Editing a minibinder against a Fur family regulator

The target is a bacterial Fur family transcriptional regulator, the peroxide stress response regulator.

Target sequence: MKFSRQRECIREFLAGRQDHPTAETVYTNVKKEFPNISLGTVYRNLSLLTEVGELQKISTGIGPDRFDWNTAPHYHVLCTKCGCVMDLKLENIDHINILAGNEFEGRIDGHIAYFLGTCKDCLQKEGGAAGLQC

Starting binder sequence: MSRAELFRVIKALFKEYVPGAPEEEIDEQVDHLLYAWEQLRAKFPGPGGRRELYRETLMFAEDLVRELTGDEEIVRRAARKILKVLRANQ

In silico complex, binder last:
Amino acid sequence: MKFSRQRECIREFLAGRQDHPTAETVYTNVKKEFPNISLGTVYRNLSLLTEVGELQKISTGIGPDRFDWNTAPHYHVLCTKCGCVMDLKLENIDHINILAGNEFEGRIDGHIAYFLGTCKDCLQKEGGAAGLQC
Amino acid sequence: MSRAELFRVIKALFKEYVPGAPEEEIDEQVDHLLYAWEQLRAKFPGPGGRRELYRETLMFAEDLVRELTGDEEIVRRAARKILKVLRANQ
Repeated sequence: MKFSRQRECIREFLAGRQDHPTAETVYTNVKKEFPNISLGTVYRNLSLLTEVGELQKISTGIGPDRFDWNTAPHYHVLCTKCGCVMDLKLENIDHINILAGNEFEGRIDGHIAYFLGTCKDCLQKEGGAAGLQC
Repeated sequence: MSRAELFRVIKALFKEYVPGAPEEEIDEQVDHLLYAWEQLRAKFPGPGGRRELYRETLMFAEDLVRELTGDEEIVRRAARKILKVLRANQ
């Protein structure tokens, strides 16, 4: 992958973040230094960084793709009410690869998973609405 | 048009306008283009977003072609043709 000042700007913005930014968030930041950058070029650079293993892309099918600097195995929860994506502190579940292997004649090399749920803020809204009347 | 069919059409445009470019680089650029196109359509939905969608798509297509040639006339011509194909498949 050739050097790109725009890609370095993207890398620096993403480094160490845990809030799973969208391409639009990255674009808004990168435009500060590169005003003429296209959103498509931001997508391209995010894709390149993902392909080489510097990022993980979180594609839930609900809302825009999100990007995660933490490429170590871990899990996410998508809130089906508001669309936020959160890290899940989930201890090792690599045993699901073994379970899948019991029925697969090849080799299971890993899994990709995200969980669906309702975040705390959305639960409070549901509980608050239900508890507003006497 | 399917994504595979769209890929072939766009690849043919790249090969027409930048015939000296390595096929693997063209394939990579077409993949990036189609991914970005899908994201841009979702970001600028409906008639109200159409002008922005096309402007951003044109700018990106120009960026991709420019990586394969220094001829700005080719860049503009190829990018406009690419946009025309994508618009027909919106």

All structures, and all gains or losses in affinity, are computational estimates rather than measurements.

Is the binder with Asp63Ile likely to gain or lose affinity for the target?

Result: Predicted to lose affinity. Position 63 lies in the binder's third helix. Neither the starting design nor this candidate can be placed reliably on the target, so contacts cannot explain the loss. The starting design remains the reference, meaning the best design so far, on which the next candidate is built and against which it is judged.

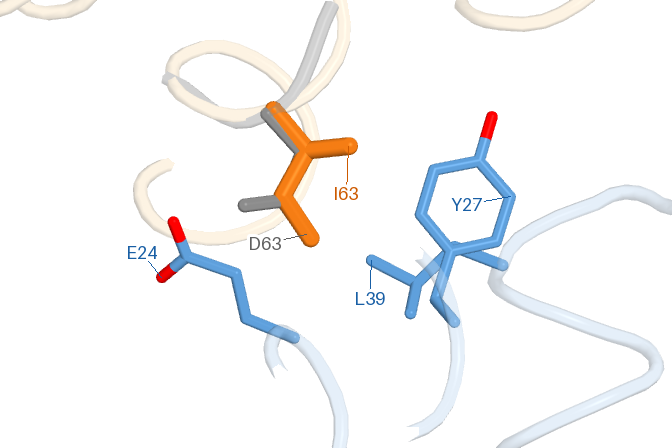
Asp63Ile, with the old binder laid onto the new pose, showing the old side chain in gray, the new one in orange, and target Glu24, Tyr27 and Leu39 in blue. Only one of the repeated predictions is pictured each time, with dashes for its possible hydrogen bonds; some don't hold up in repeat predictions, and the text doesn't count them.

Would you classify the candidate with Ala42Ile and Asp63Gln as affinity-enhancing, affinity-reducing or neutral?

Result: Predicted to be strongly affinity-enhancing. The binder now takes a well-defined position. Its Ile42, in helix 2, rests against target Gly63 and Pro64, while its Gln63 hydrogen-bonds to target Ser38 and Thr41. A larger nonpolar side chain plausibly reaches the loop better, and an amide suits hydroxyl partners, but neither edit can be credited alone. Both carry forward in the new reference.

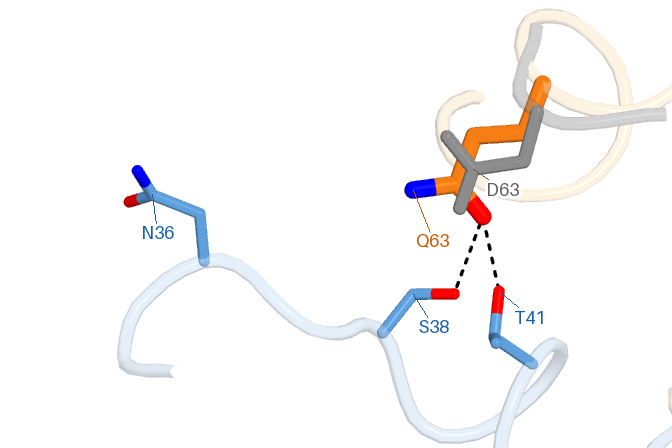
Asp63Gln with target Asn36, Ser38 and Thr41.

Could you say whether, after Ala36Ile and Gln39Leu, the binder attaches to the target better than before?

Result: No, it is predicted to attach far less well. In the reference, both helix 2 residues touch target Tyr43, and Gln39 also hydrogen-bonds to the backbone and side chain of target Asp65. The candidate has no dependable placement. Leucine cannot form those bonds and isoleucine may crowd the tyrosine, so either edit could be responsible.

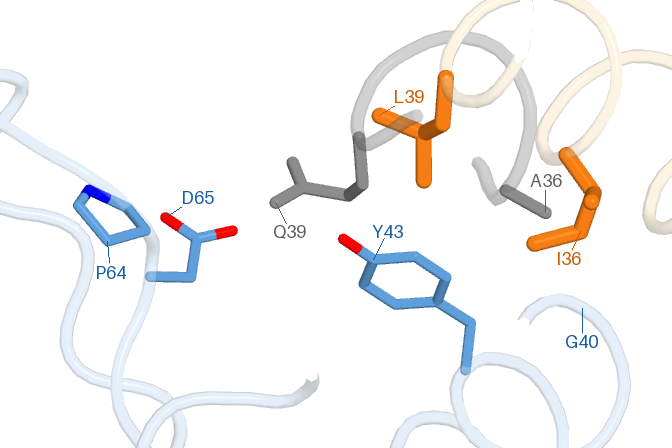
Gln39Leu and Ala36Ile with target Gly40, Tyr43, Pro64 and Asp65.

Is the Tyr35Lys candidate likely to gain or lose affinity?

Result: Expected to lose a great deal of affinity. The binder's Tyr35, in helix 2, lies against target Tyr43, Lys57 and Asp65 and hydrogen-bonds to that aspartate. With lysine, the arrangement of the complex becomes uncertain. Although lysine could in principle pair with Asp65, it lacks the ring's broad surface and may be repelled by Lys57.

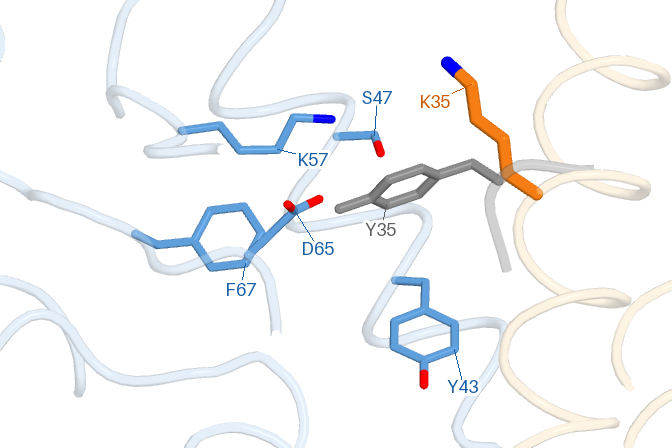
Tyr35Lys with target Tyr43, Ser47, Lys57, Asp65 and Phe67.

Is the combination of His32Ser and Met59Asn affinity-enhancing, affinity-reducing or neutral?

Result: Computed to be affinity-reducing. His32, in binder helix 2, touches target Arg44 and Leu48, whereas serine reaches only Arg44. In helix 3, Met59 leans on target Ser38, but asparagine finds no lasting partner. Binder Asp31 also ceases to sit near the like charge of target Glu51, a relief that apparently fails to offset the packing lost by the shorter side chains.

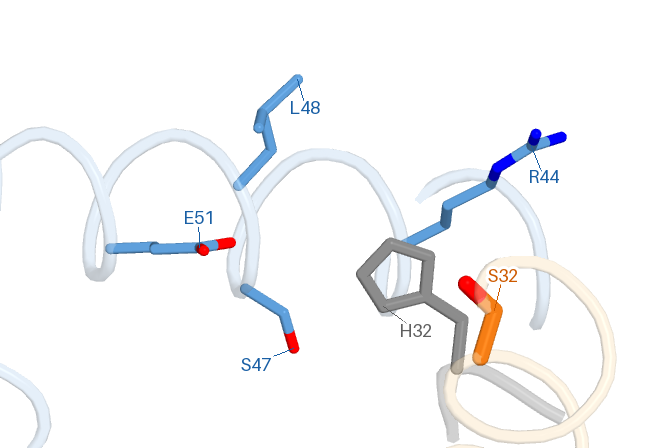
His32Ser with target Arg44, Ser47, Leu48 and Glu51.

After His32Gln and Gln39Lys, does the binder attach better than before?

Result: No, its modelled attachment is much weaker. The reference has His32 against target Arg44 and Leu48, and Gln39 bonded to target Asp65, while the candidate settles into no clear position. Lysine offers a charge complementary to aspartate, but it cannot both donate and accept hydrogen bonds as an amide does. That may matter, though the effects of the two edits cannot be separated here.

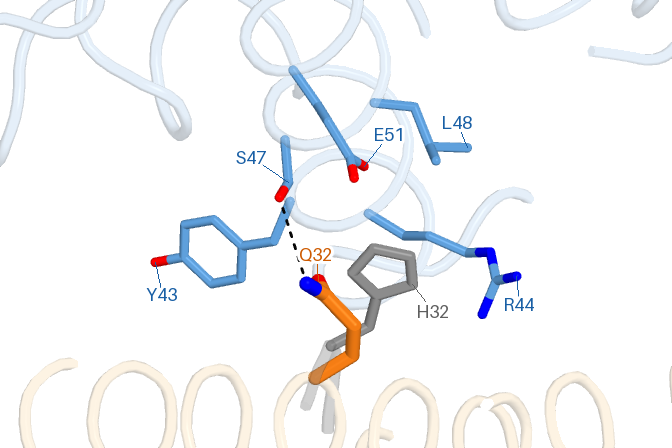
His32Gln with target Tyr43, Arg44, Ser47, Leu48 and Glu51.

Would you expect the Gln39Asn candidate to gain or lose affinity?

Result: Predicted to lose affinity heavily. Asparagine keeps the amide but is one carbon shorter, and this alone leaves the binder without a reliable fit. The likely lesson is that reach matters: glutamine seems to have the length needed to lie along target Tyr43 while bonding to target Asp65.

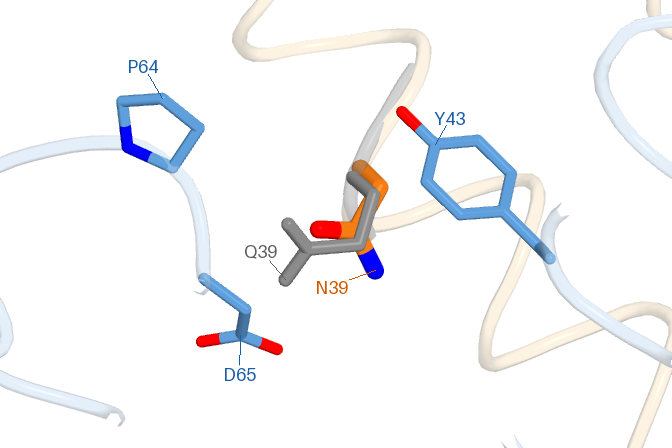
Gln39Asn with target Tyr43, Pro64 and Asp65.

How would you classify Phe60Arg together with Leu64Ser: affinity-enhancing, affinity-reducing or neutral?

Result: Strongly affinity-reducing in the prediction. From binder helix 3, Phe60 covers target Gly40, Thr41 and Arg44, and Leu64 also meets Arg44. The candidate cannot be positioned with confidence. Together the edits remove nonpolar surface and put a positive charge where it would face the target's arginine, and either effect could contribute.

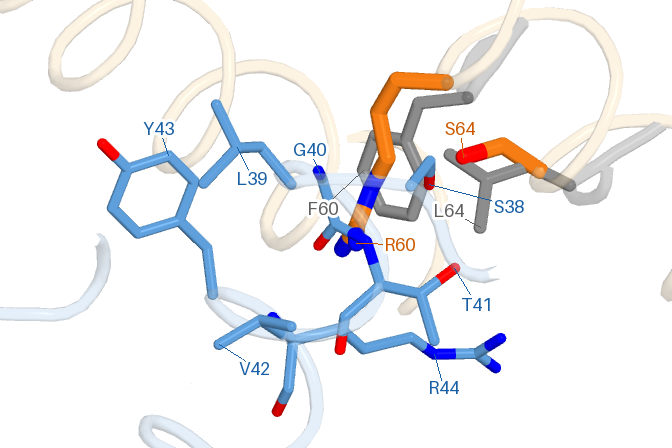
Phe60Arg and Leu64Ser, laid onto the earlier design's pose, with target residues Ser38 through Arg44.

Can you say whether Ile42Lys makes the binder attach better?

Result: No, it is expected to attach far less well. Binder Ile42 sits against target Gly63 and Pro64, and with lysine no convincing complex emerges. Those loop residues offer no opposite charge, so a branched hydrocarbon probably suits them better than a flexible, charged side chain.

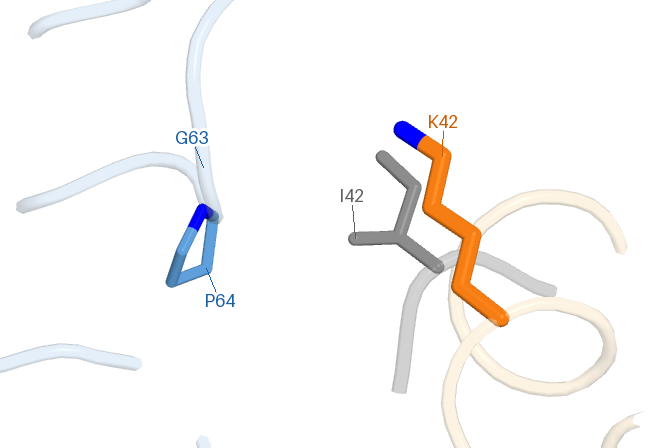
Ile42Lys with target Gly63 and Pro64.

Is the candidate with Ala36Ser and Glu56Lys likely to gain or lose affinity?

Result: A large loss of affinity is predicted. In the reference, Ala36 touches target Tyr43, while Glu56, in helix 3, rests on target Leu39 and hydrogen-bonds to its backbone. Where the candidate sits is unclear. Lysine cannot accept a backbone hydrogen bond as glutamate can, and serine adds polarity beside a ring, but the share of each edit is unknown.

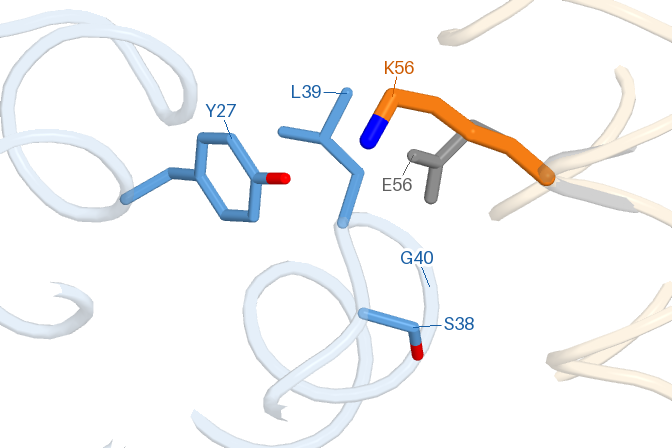
Glu56Lys, laid onto the earlier design's pose, with target Tyr27, Ser38, Leu39 and Gly40.

Should Gln29Phe be classed as affinity-enhancing, affinity-reducing or neutral?

Result: Predicted to be affinity-enhancing. Gln29, in binder helix 2, only grazes target Arg44, whereas phenylalanine packs against it. Aromatic rings often pair well with arginine's flat, charged end, which may be the benefit here. Nearby, binder Glu28 gains a salt bridge to Arg44, and binder His32 gains contact with target Ser47. Phe29 joins Ile42 and Gln63 in the reference.

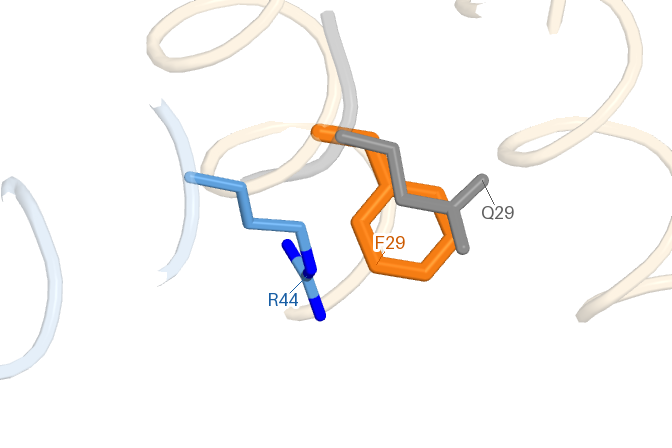
Gln29Phe with target Arg44.

With Ala36Tyr, does the binder attach to the target better than before?

Result: No, its computed attachment is far poorer. The small methyl group of binder Ala36 sits against target Tyr43, and swapping it for a large ring leaves the binding position unresolved. There is probably too little room between helix 2 and the target for so much bulk.

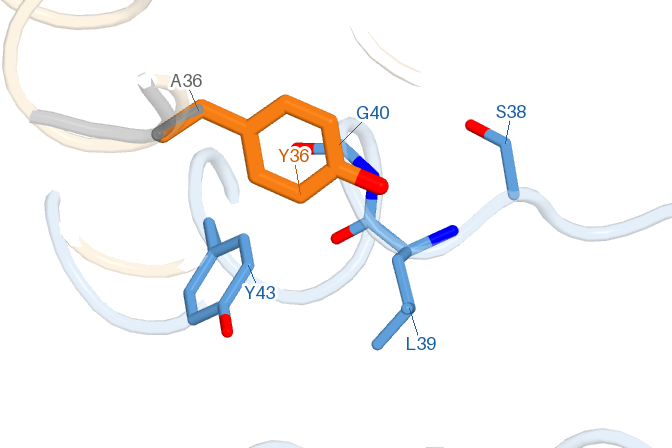
Ala36Tyr, laid onto the earlier design's pose, with target Ser38, Leu39, Gly40 and Tyr43.

Is a candidate with His32Gln as its only edit likely to gain or lose affinity?

Result: Expected to lose affinity by a wide margin. In the current reference, His32 hydrogen-bonds to target Arg44 and Glu51 and nestles against Arg44, Ser47 and Leu48. Glutamine keeps only the bonding and packing with Arg44, and binder Glu28 loses its salt bridge. The histidine ring appears to combine shape and polar groups in a way that a flexible amide cannot reproduce.

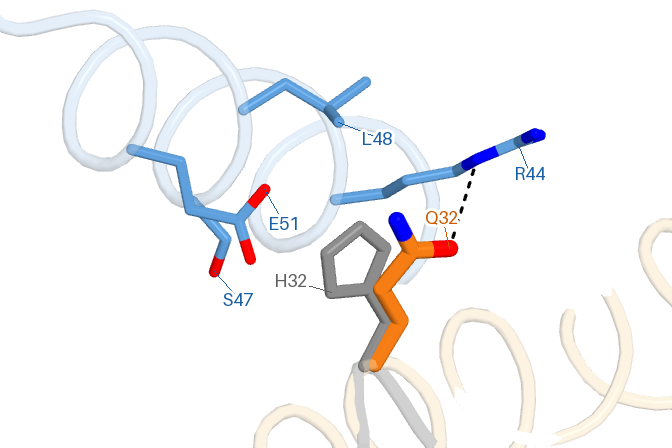
His32Gln with target Arg44, Ser47, Leu48 and Glu51.

Would you call Phe44Glu affinity-enhancing, affinity-reducing or neutral?

Result: Modelled as affinity-reducing. Phe44 reaches from a binder loop to target Leu39, while glutamate makes no consistent contact, probably because a charged group is a poor partner for leucine. Farther away, binder His32 loses its hydrogen bond to target Arg44 and its contact with Ser47. Binder Glu28 is no longer near the like charge of target Glu51, but any benefit seems outweighed.

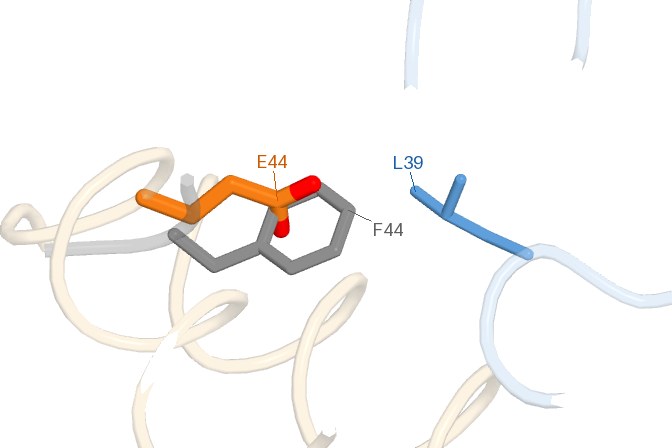
Phe44Glu with target Leu39.

Could you say whether the binder attaches better after Glu28Trp and Gln63Ser?

Result: No, it is predicted to attach much less well. In the reference, Glu28 forms a salt bridge with target Arg44 despite lying near target Glu51, and Gln63 bonds to target Ser38 and Thr41. The candidate has no trustworthy placement. Tryptophan gives up the charge pairing and serine may be too short to reach the hydroxyls, so either could underlie the loss.

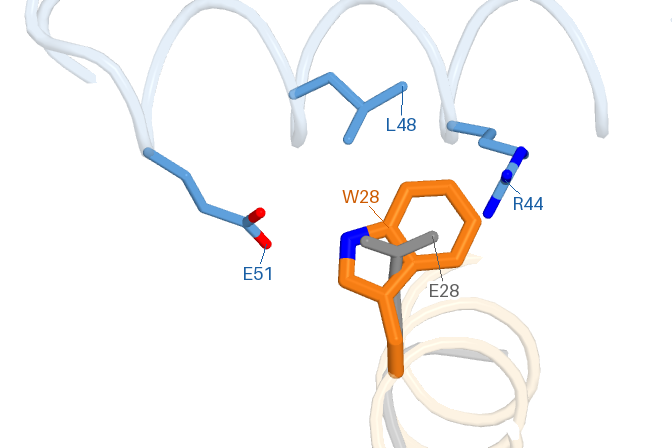
Glu28Trp, laid onto the earlier design's pose, with target Arg44, Leu48 and Glu51.

Is the Lys43Val candidate likely to gain or lose affinity?

Result: Predicted to gain affinity. Lys43, in binder helix 2, touches target Glu24 and Leu39 and forms a salt bridge with the glutamate. Valine stays against Glu24, gives up the bridge and Leu39, and picks up target Pro64. Elsewhere, binder Glu28 is no longer close to target Glu51, while binder His32 and Ala36 lose touch with target Ser47 and Tyr43, respectively. Compact packing on proline and less repulsion may outweigh the losses, though these mixed changes do not settle the cause. Val43 is kept.

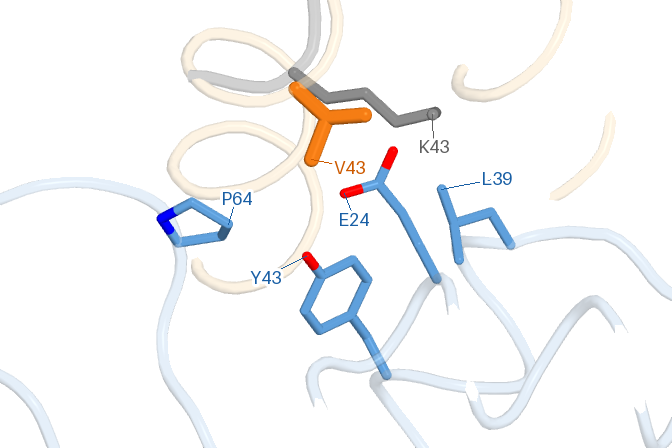
Lys43Val with target Glu24, Leu39, Tyr43 and Pro64.

This candidate is the best overall. It carries Gln29Phe, Ala42Ile, Lys43Val and Asp63Gln, has a confidently modelled interface, and is predicted to bind far better than the starting design.

Final binder sequence: MSRAELFRVIKALFKEYVPGAPEEEIDEFVDHLLYAWEQLRIVFPGPGGRRELYRETLMFAEQLVRELTGDEEIVRRAARKILKVLRANQ

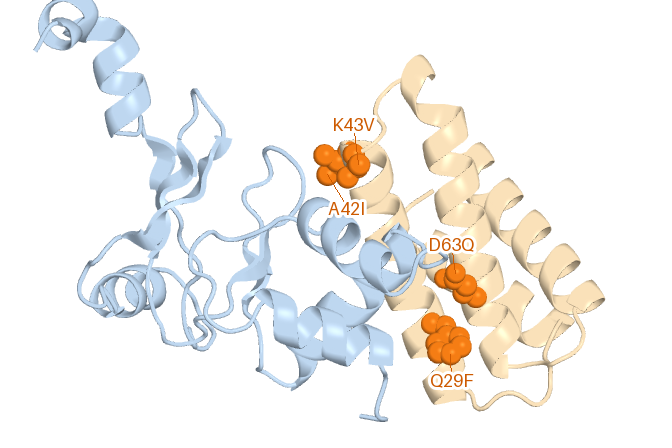
The whole final complex, with the target in pale blue, the binder in pale orange, and side chains that differ from the start as orange spheres.

The predictions favor a binder that surrounds target Arg44 from helices 2 and 3. In the final design, Phe29, Phe60 and Leu64 supply aromatic or nonpolar surface, Glu28 and Glu67 supply opposite charges, and His32 links Arg44 to target Glu51. Around target Tyr43 and Asp65, the predictions favor binder Tyr35 and Gln39, side chains that both pack and hydrogen-bond.

Branched nonpolar residues at binder positions 42 and 43 suit the target loop at Pro64, and binder Phe44 suits target Leu39. Binder Glu56 bonds to the backbone of that leucine and binder Gln63 to target Ser38 and Thr41, although the support for both comes from paired edits.

The predictions disfavor lysine at binder positions 35 or 42, glutamate at 44, a bulky ring at 36, a shorter amide at 39, and replacement of the histidine at 32.